Interviewer: How does a binder grip a site made largely of greasy helical surface, interrupted by loops and positively charged arginines? The target is a DoxX family membrane protein, and the binder is a 73-residue minibinder with two helices.

Target sequence: MPRSRLLLAGFFLSAGIAHLTFLKKFFESIVPGWVPGGPAKVNTAAGVAEFAGGALVLVPGAERYARPYLIALLLGVFPANIQMAVAPDTMPGARGVPRALLWARLPLQVLPILWVRSALRSDDA

Starting binder: SDILFYLQVLLIIINVLTQKKIVKELEEEIEEAEEEGEDDEEEEEEIEEKAYFQIFLSQFLFQIEFFFLFLLD

The two are predicted to dock like this:
């Protein structure tokens, strides 16, 4: 198992656990109002999806499924991050955050996507 | 290198523990405010906003530190 994949699995497993446990209220506070299902259901679905994605990274031979799955998850959360930067007063989790930090975080979200693409390349050996 | 890998693992663990600590302190602060007197929704919202900012900042710094180590590798 490549070390980059171990780090990736740890990242998504811990994020999933955080969504479902100690950061549940925080992640619910940054669900945009226009998302159907409401904050509790959306956060639970996100947490389960991220945990499952992290577990999938640990399965040998699953790279071709894990890579597009995790990229889709990361792209799926991007609209919420944009809403935080554009209209922070609409979200309790973003309301107290300096706007410079909210905007600076958007380009940083590209780095996890590039990491997933790099770490989950199929080996041709 | 092995050192960079272990530092990245350590950063993940520290990030989780820091966020758990922030949430625990938030819960304790809300509890103290309720025990001291009238339950004021505006005061509790201010306490929550500060904690949520701390969580956001912790995640922001983690991403910078983690990907800085990744780029050094």
């Amino acid at each position: 198992m490549p070390r980059s994949r171990l780090l990736l699995a740890g990242f998504f497993l811990s994020a999933g656990i955080a969504h479902l446990t100690f950061l549940k209220k925080f992640f619910e506070s940054i669900v945009p109002g226009w998302v159907p299902g409401g904050p509790a259901k959306v956060n639970t679905a996100a947490g389960v999806a991220e945990f499952a994605g992290g577990a999938l990274v640990l399965v040998p031979g699953a790279e071709r499924y894990a890579r597009p799955y995790l990229i889709a998850l990361l792209l799926g959360v991007f609209p919420a991050n944009i809403q935080m930067a554009v209209a922070p007063d609409t979200m309790p989790g973003a309301r107290g955050v300096p706007r410079a930090l909210l905007w600076a975080r958007l380009p940083l979200q590209v780095l996890p996507i590039l990491w997933v693409r790099s770490a989950l390349r199929s080996d041709d050996a | 290198s092995d050192i960079l890998f272990y530092l990245q693992v350590l950063l993940i663990i520290i990030n989780v523990l820091t966020q758990k600590k922030i949430v625990k302190e938030l819960e304790e602060e809300i509890e103290e405010a309720e025990e001291e007197g009238e339950d004021d929704e505006e005061e509790e919202e201010e306490i929550e906003e500060k904690a949520y900012f701390q969580i956001f900042l912790s995640q922001f710094l983690f991403q910078i530190e983690f990907f800085f180590l990744f780029l050094l590798d």

Designer: It has to cover nonpolar patches while accommodating those charges. The structures and effects on binding discussed here all come from modeling and are untested by experiment.

Interviewer: Each design mutates the incumbent, the best binder so far. Against the start, do Gln19 to Met and Gln63 to Tyr improve binding?

Designer: No, predicted binding declines. Tyr63, on the second helix, hydrogen-bonds to target Gln109, but Met19, on the first, loses target Phe22. Binder Phe67 also leaves target Pro112 and Trp115, so the losses may outweigh the new bond.

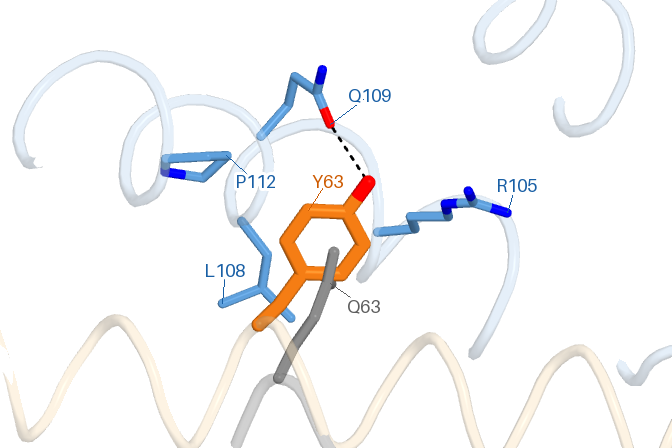
Gln63 to Tyr near target Arg105, Leu108, Gln109 and Pro112, with the old side chain gray, the new orange and the target blue. Throughout, dashed lines are the polar contacts of just the one model drawn; the text follows the consensus of the predictions, so the two can differ.

Interviewer: Are Gln63 to Leu and Phe70 to Leu a gain-of-affinity pair?

Designer: Yes, predicted affinity improves, and both carry forward. Gln63 only grazes the target, whereas leucine nestles against its Phe11, Arg105 and Leu108, plausibly suiting that greasy patch. Leu70 retains target Trp115. Neither mutation can take sole credit.

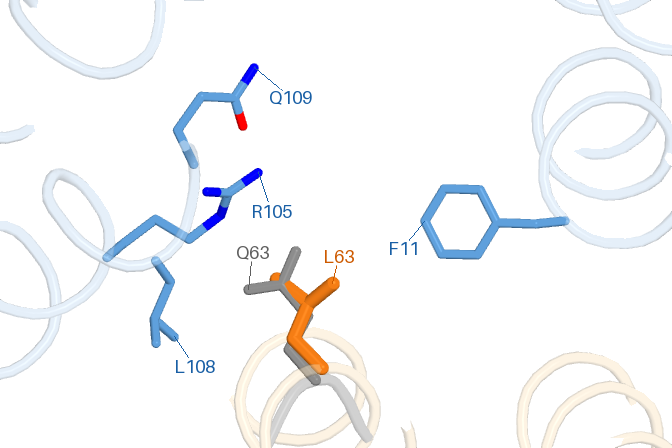
Gln63 to Leu among target Phe11, Arg105, Leu108 and Gln109.

Interviewer: Do Glu49 to Asp and Phe56 to Tyr improve recognition?

Designer: Yes, modeled recognition improves, and both join the incumbent. Asp49 keeps the salt bridge to target Arg95, and Tyr56 keeps the same neighbors. Binder Glu48 gains a bridge to Arg95, which may help, though some packing elsewhere is lost.

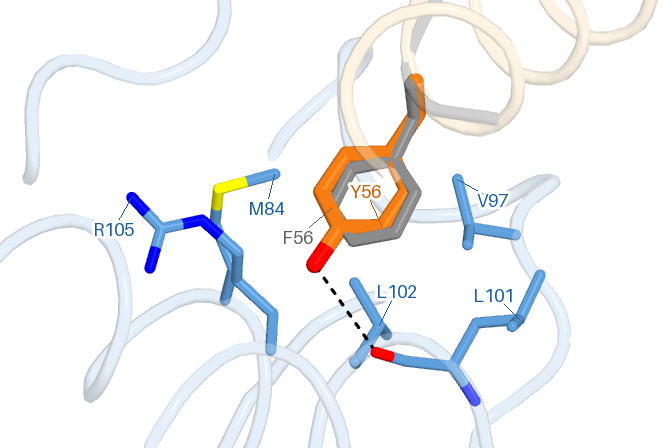
Phe56 to Tyr beside target Met84, Val97, Leu101, Leu102 and Arg105.

Interviewer: Is binding lower or higher after Phe5 to Ala, Glu45 to Asn and Phe60 to Trp?

Designer: Much lower, by prediction. Little Ala5 cannot reach target Leu6 and Leu7, and neutral Asn45 forfeits a salt bridge to target Arg95. Trp60 keeps its partners, but nearby Tyr56 loses target Leu101 and Arg105.

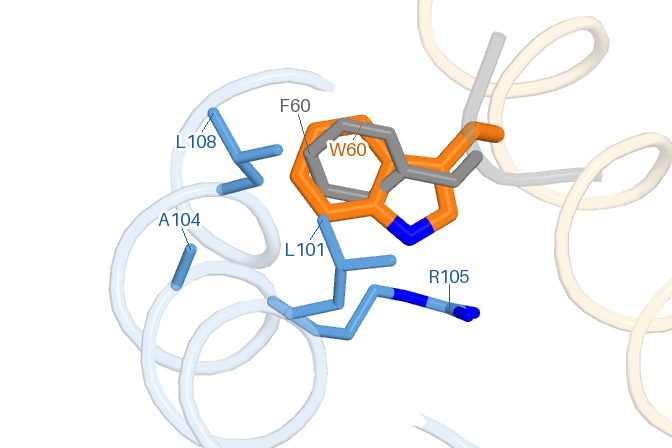
Phe60 to Trp against target Leu101, Ala104, Arg105 and Leu108.

Interviewer: Compared with the incumbent, does a design with Ser1 to Asp, Asp2 to Tyr and Gln19 to Phe bind better?

Designer: No, predicted binding falls sharply, and no reliable bound arrangement emerges. Tyrosine cannot reproduce Asp2's salt bridge to target Arg3, and Gln19's place against target Phe22 and Leu23 may not suit a ring, but the cause is uncertain.

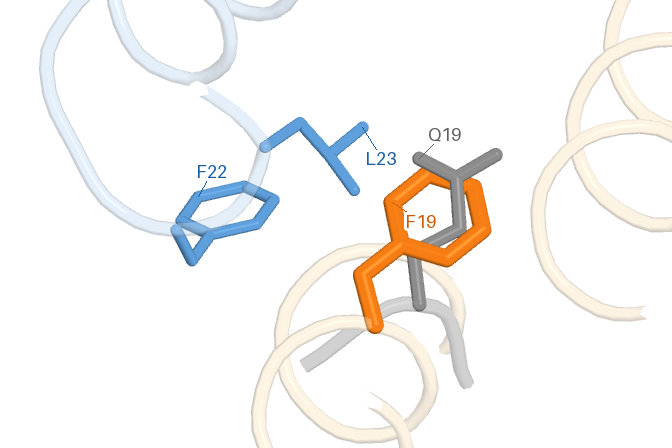
Gln19 to Phe with target Phe22 and Leu23.

Interviewer: Do Phe5 to Tyr and Gln59 to Met raise affinity?

Designer: No, they greatly reduce computed affinity. Met59 settles against target Phe26 and Phe27, which glutamine only brushes. However, Tyr5 loses target Leu6, and binder Phe67 loses target Pro112 and Trp115. A local gain seemingly comes at a wider cost.

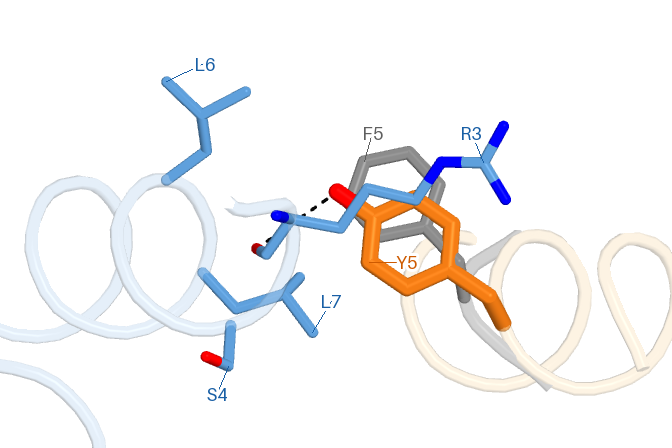
Phe5 to Tyr near target Arg3, Ser4, Leu6 and Leu7.

Interviewer: Is recognition better with Ser1 to Gln and Leu63 to Phe?

Designer: No, predicted recognition worsens. Position 1 still hardly meets the target. Phe63 reaches target Leu108, Leu111 and Pro112 but abandons Phe11, while binder Tyr56 loses target Arg105. A ring may be too bulky here, as with the earlier tyrosine.

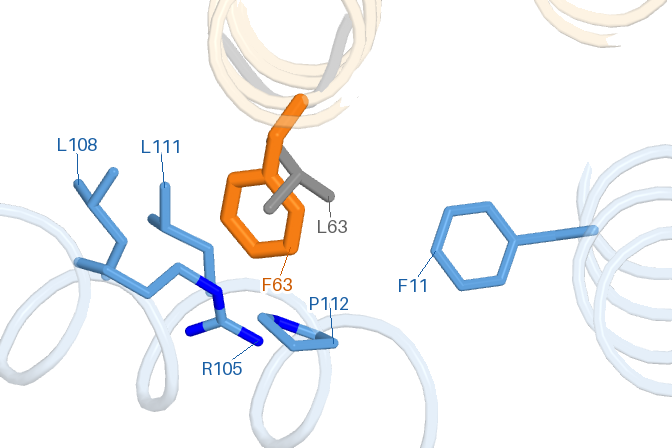
Leu63 to Phe among target Phe11, Arg105, Leu108, Leu111 and Pro112.

Interviewer: Which way does binding move after Phe5 to Asp and Phe60 to Glu?

Designer: Far lower, in the model. The acids form salt bridges with target Arg3 and Arg105, respectively, but surrender the rings' contacts with the surrounding leucines. Binder Asp2 also loses its bridge. Charge pairing apparently cannot replace that nonpolar cover.

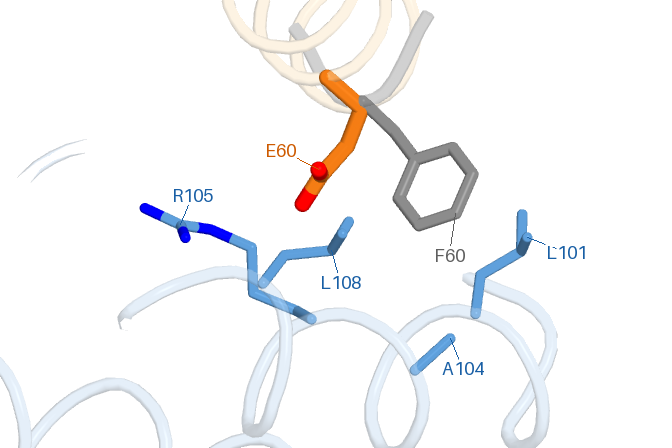
Phe60 to Glu beside target Leu101, Ala104, Arg105 and Leu108.

Interviewer: Does a design with Glu44 to Lys and Glu46 to Lys outbind the incumbent?

Designer: No, predicted binding is on a par, so the incumbent stays. Neither position touches the target consistently, before or after, which probably explains why reversing their charges matters little.

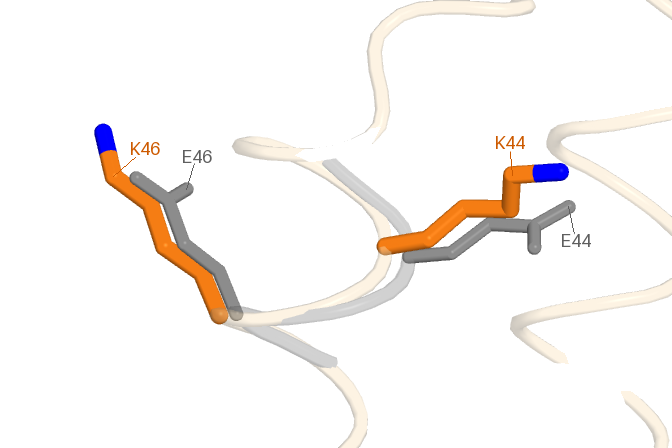
Glu44 to Lys and Glu46 to Lys, with no target residue close enough to draw.

Interviewer: Is there an affinity gain from Phe5 to Asp and Asp49 to Tyr?

Designer: No, expected affinity drops steeply, with no trustworthy placement on the target. The mutations remove a ring that covers target Leu6 and Leu7 and an acid that pairs with target Arg95. Either loss could matter.

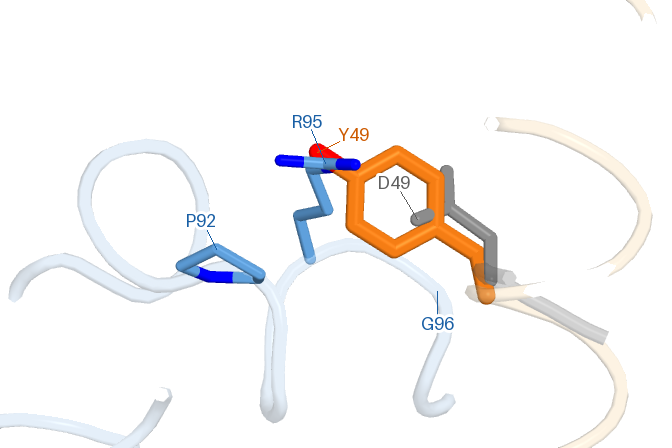
Asp49 to Tyr, overlaid on the earlier pose, near target Pro92, Arg95 and Gly96.

Interviewer: Do Gln8 to Leu, Leu17 to Lys and Phe68 to Tyr sharpen recognition?

Designer: Yes, predicted recognition improves, and all three carry forward. Leu8 offers target Leu7 a nonpolar partner in place of glutamine, while positions 17 and 68 make no lasting contact. Binder Leu57, Leu63 and Phe67 pick up target Leu101, Leu108 and Phe11, respectively, suggesting a snugger overall fit.

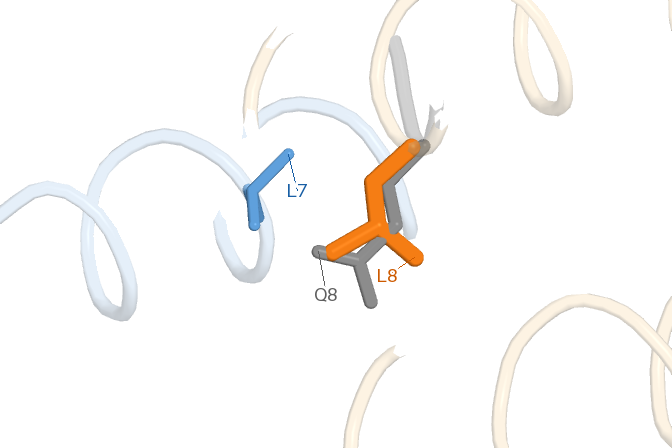
Gln8 to Leu beside target Leu7.

Interviewer: Is binding weaker or stronger after Gln19 to Ile, Ile55 to Met and Gln59 to Phe?

Designer: Much weaker, by prediction, and the model finds no dependable pose. In the incumbent, all three positions lie near target Leu23. Reshaping them together may spoil the fit, but no new contacts can confirm that.

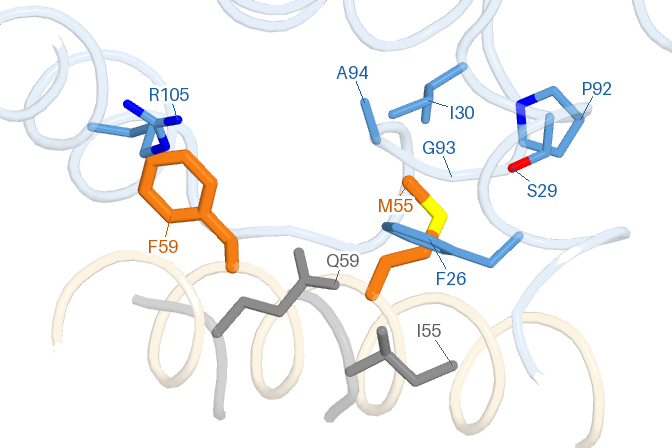
Gln59 to Phe and Ile55 to Met, overlaid on the earlier pose, near target Phe26, Ser29, Ile30, Pro92 and Arg105.

Interviewer: Do Ile14 to Leu and Lys20 to Met improve on the incumbent?

Designer: No, computed binding is about level, and neither is kept. Position 14 stays clear of the interface, and methionine rests on target Phe22 much as lysine's long carbon chain does.

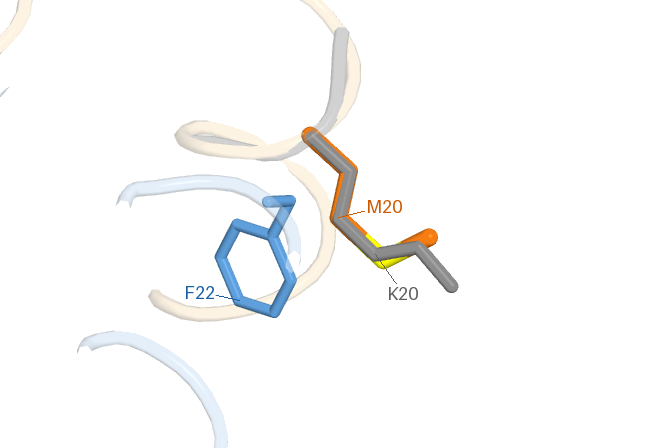
Lys20 to Met against target Phe22.

Interviewer: Are Ile3 to Glu and Glu46 to Lys affinity-raising mutations?

Designer: No, predicted affinity is essentially unchanged, and the incumbent stands. Neither the old nor the new side chains steadily engage the target.

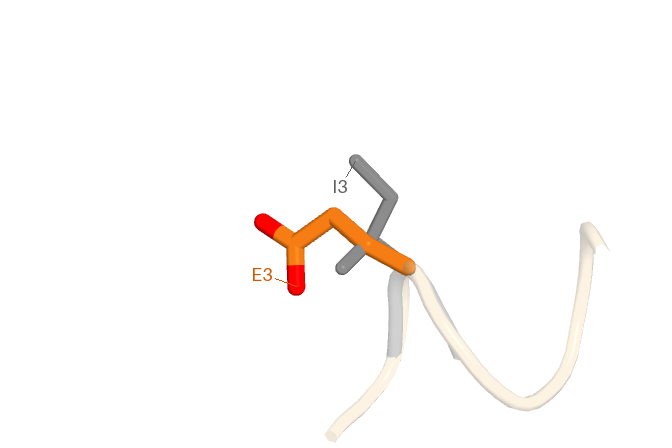
Ile3 to Glu, with no target residue within drawing range.

Interviewer: Do Lys20 to Leu and Glu48 to Phe confer better recognition?

Designer: No, modeled recognition is far worse. Leu20 still meets target Phe22, while Phe48 loses glutamate's faint contact with target Pro92 and Arg95. Removing an acid near that arginine may hurt, but the contacts don't explain so large a drop.

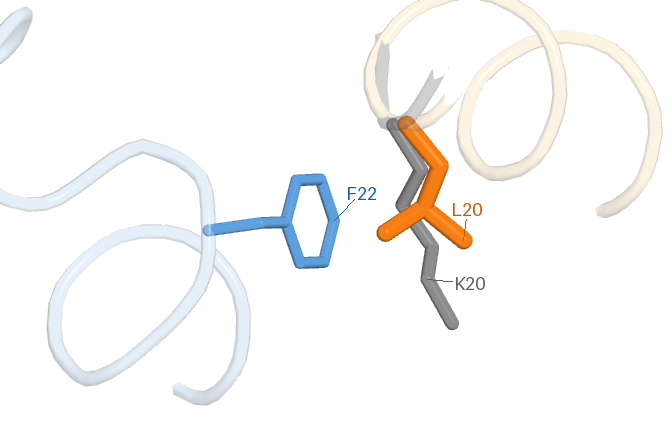
Lys20 to Leu beside target Phe22.

Interviewer: Is binding lower or higher after Val9 to Phe, Phe60 to Gln and Leu63 to Val?

Designer: Far lower, as predicted. Position 9 still only skims target Leu7. Gln60 hydrogen-bonds to target Arg105 but loses Leu101, Ala104 and Leu108, and shorter Val63 reaches only target Phe11. Uncovering this patch is the likely cost.

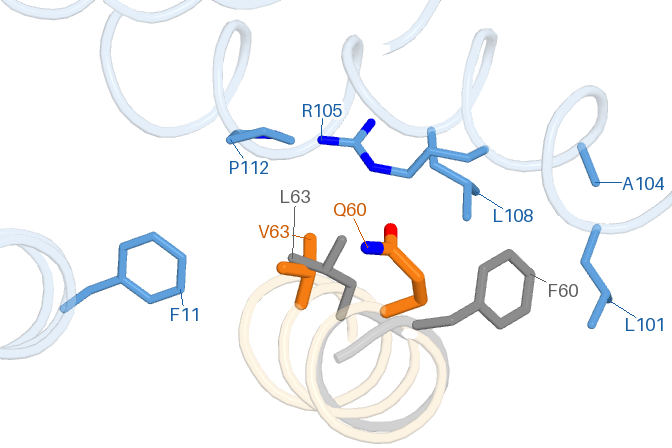
Phe60 to Gln and Leu63 to Val near target Phe11, Leu101, Ala104, Arg105, Leu108 and Pro112.

Interviewer: Against the incumbent, do Phe60 to Trp and Leu63 to Gln improve binding?

Designer: No, predicted binding declines greatly. Trp60 hydrogen-bonds to the backbone of target Leu101, and Gln63 to target Arg105. Yet position 63 loses target Phe11 and Leu108, and neighboring packing thins. Again, hydrogen bonds seem poor compensation.

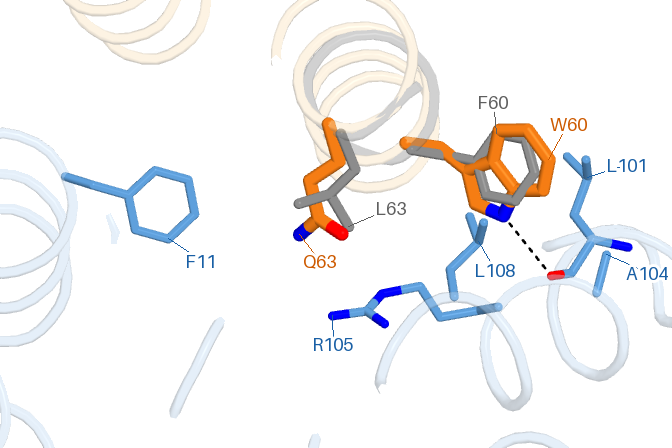
Phe60 to Trp and Leu63 to Gln among target Phe11, Leu101, Ala104, Arg105 and Leu108.

Interviewer: Which design is best overall?

Designer: The one carrying Leu8, Lys17, Asp49, Tyr56, Leu63, Tyr68 and Leu70. It is predicted to bind far better than the start, with a confidently modeled interface.

Its sequence is: SDILFYLLVLLIIINVKTQKKIVKELEEEIEEAEEEGEDDEEEEEEIEDKAYFQIYLSQFLFLIEFFYLLLLD

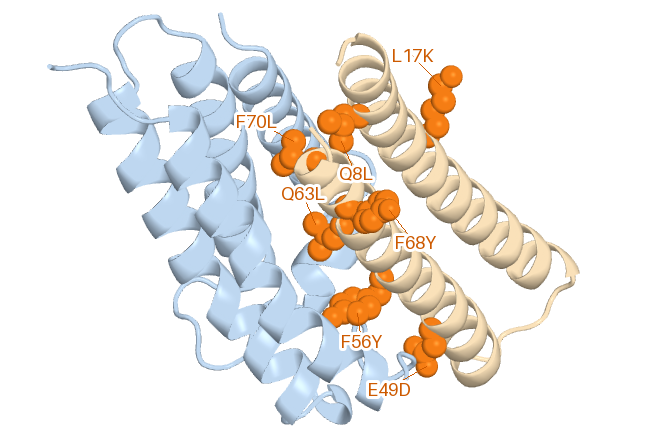
The whole final complex, with the target pale blue, the binder pale orange and side chains that differ from the start as orange spheres.

Interviewer: What does this target want from a binder?

Designer: The predictions favor a largely nonpolar second helix. Binder Tyr56 and Phe60 lay rings over target Leu101 and Arg105, and medium-sized Leu63 spans target Phe11 and Leu108. Binder Tyr52 and Ile55 cover target Phe26, while Phe66, Phe67 and Leu70 meet target Trp115. On the first helix, they favor Phe5 and Leu8 against target Leu7, and Gln19 against target Phe22 and Leu23. Acids suit the edges, with Asp2 pairing with target Arg3, and Glu45 and Asp49 with target Arg95.

They disfavor designs that replace Phe5, Gln19 or Phe60, put a ring at 63, or trade nonpolar cover for isolated polar bonds. Because mutations come in groups, these individual preferences remain inferences.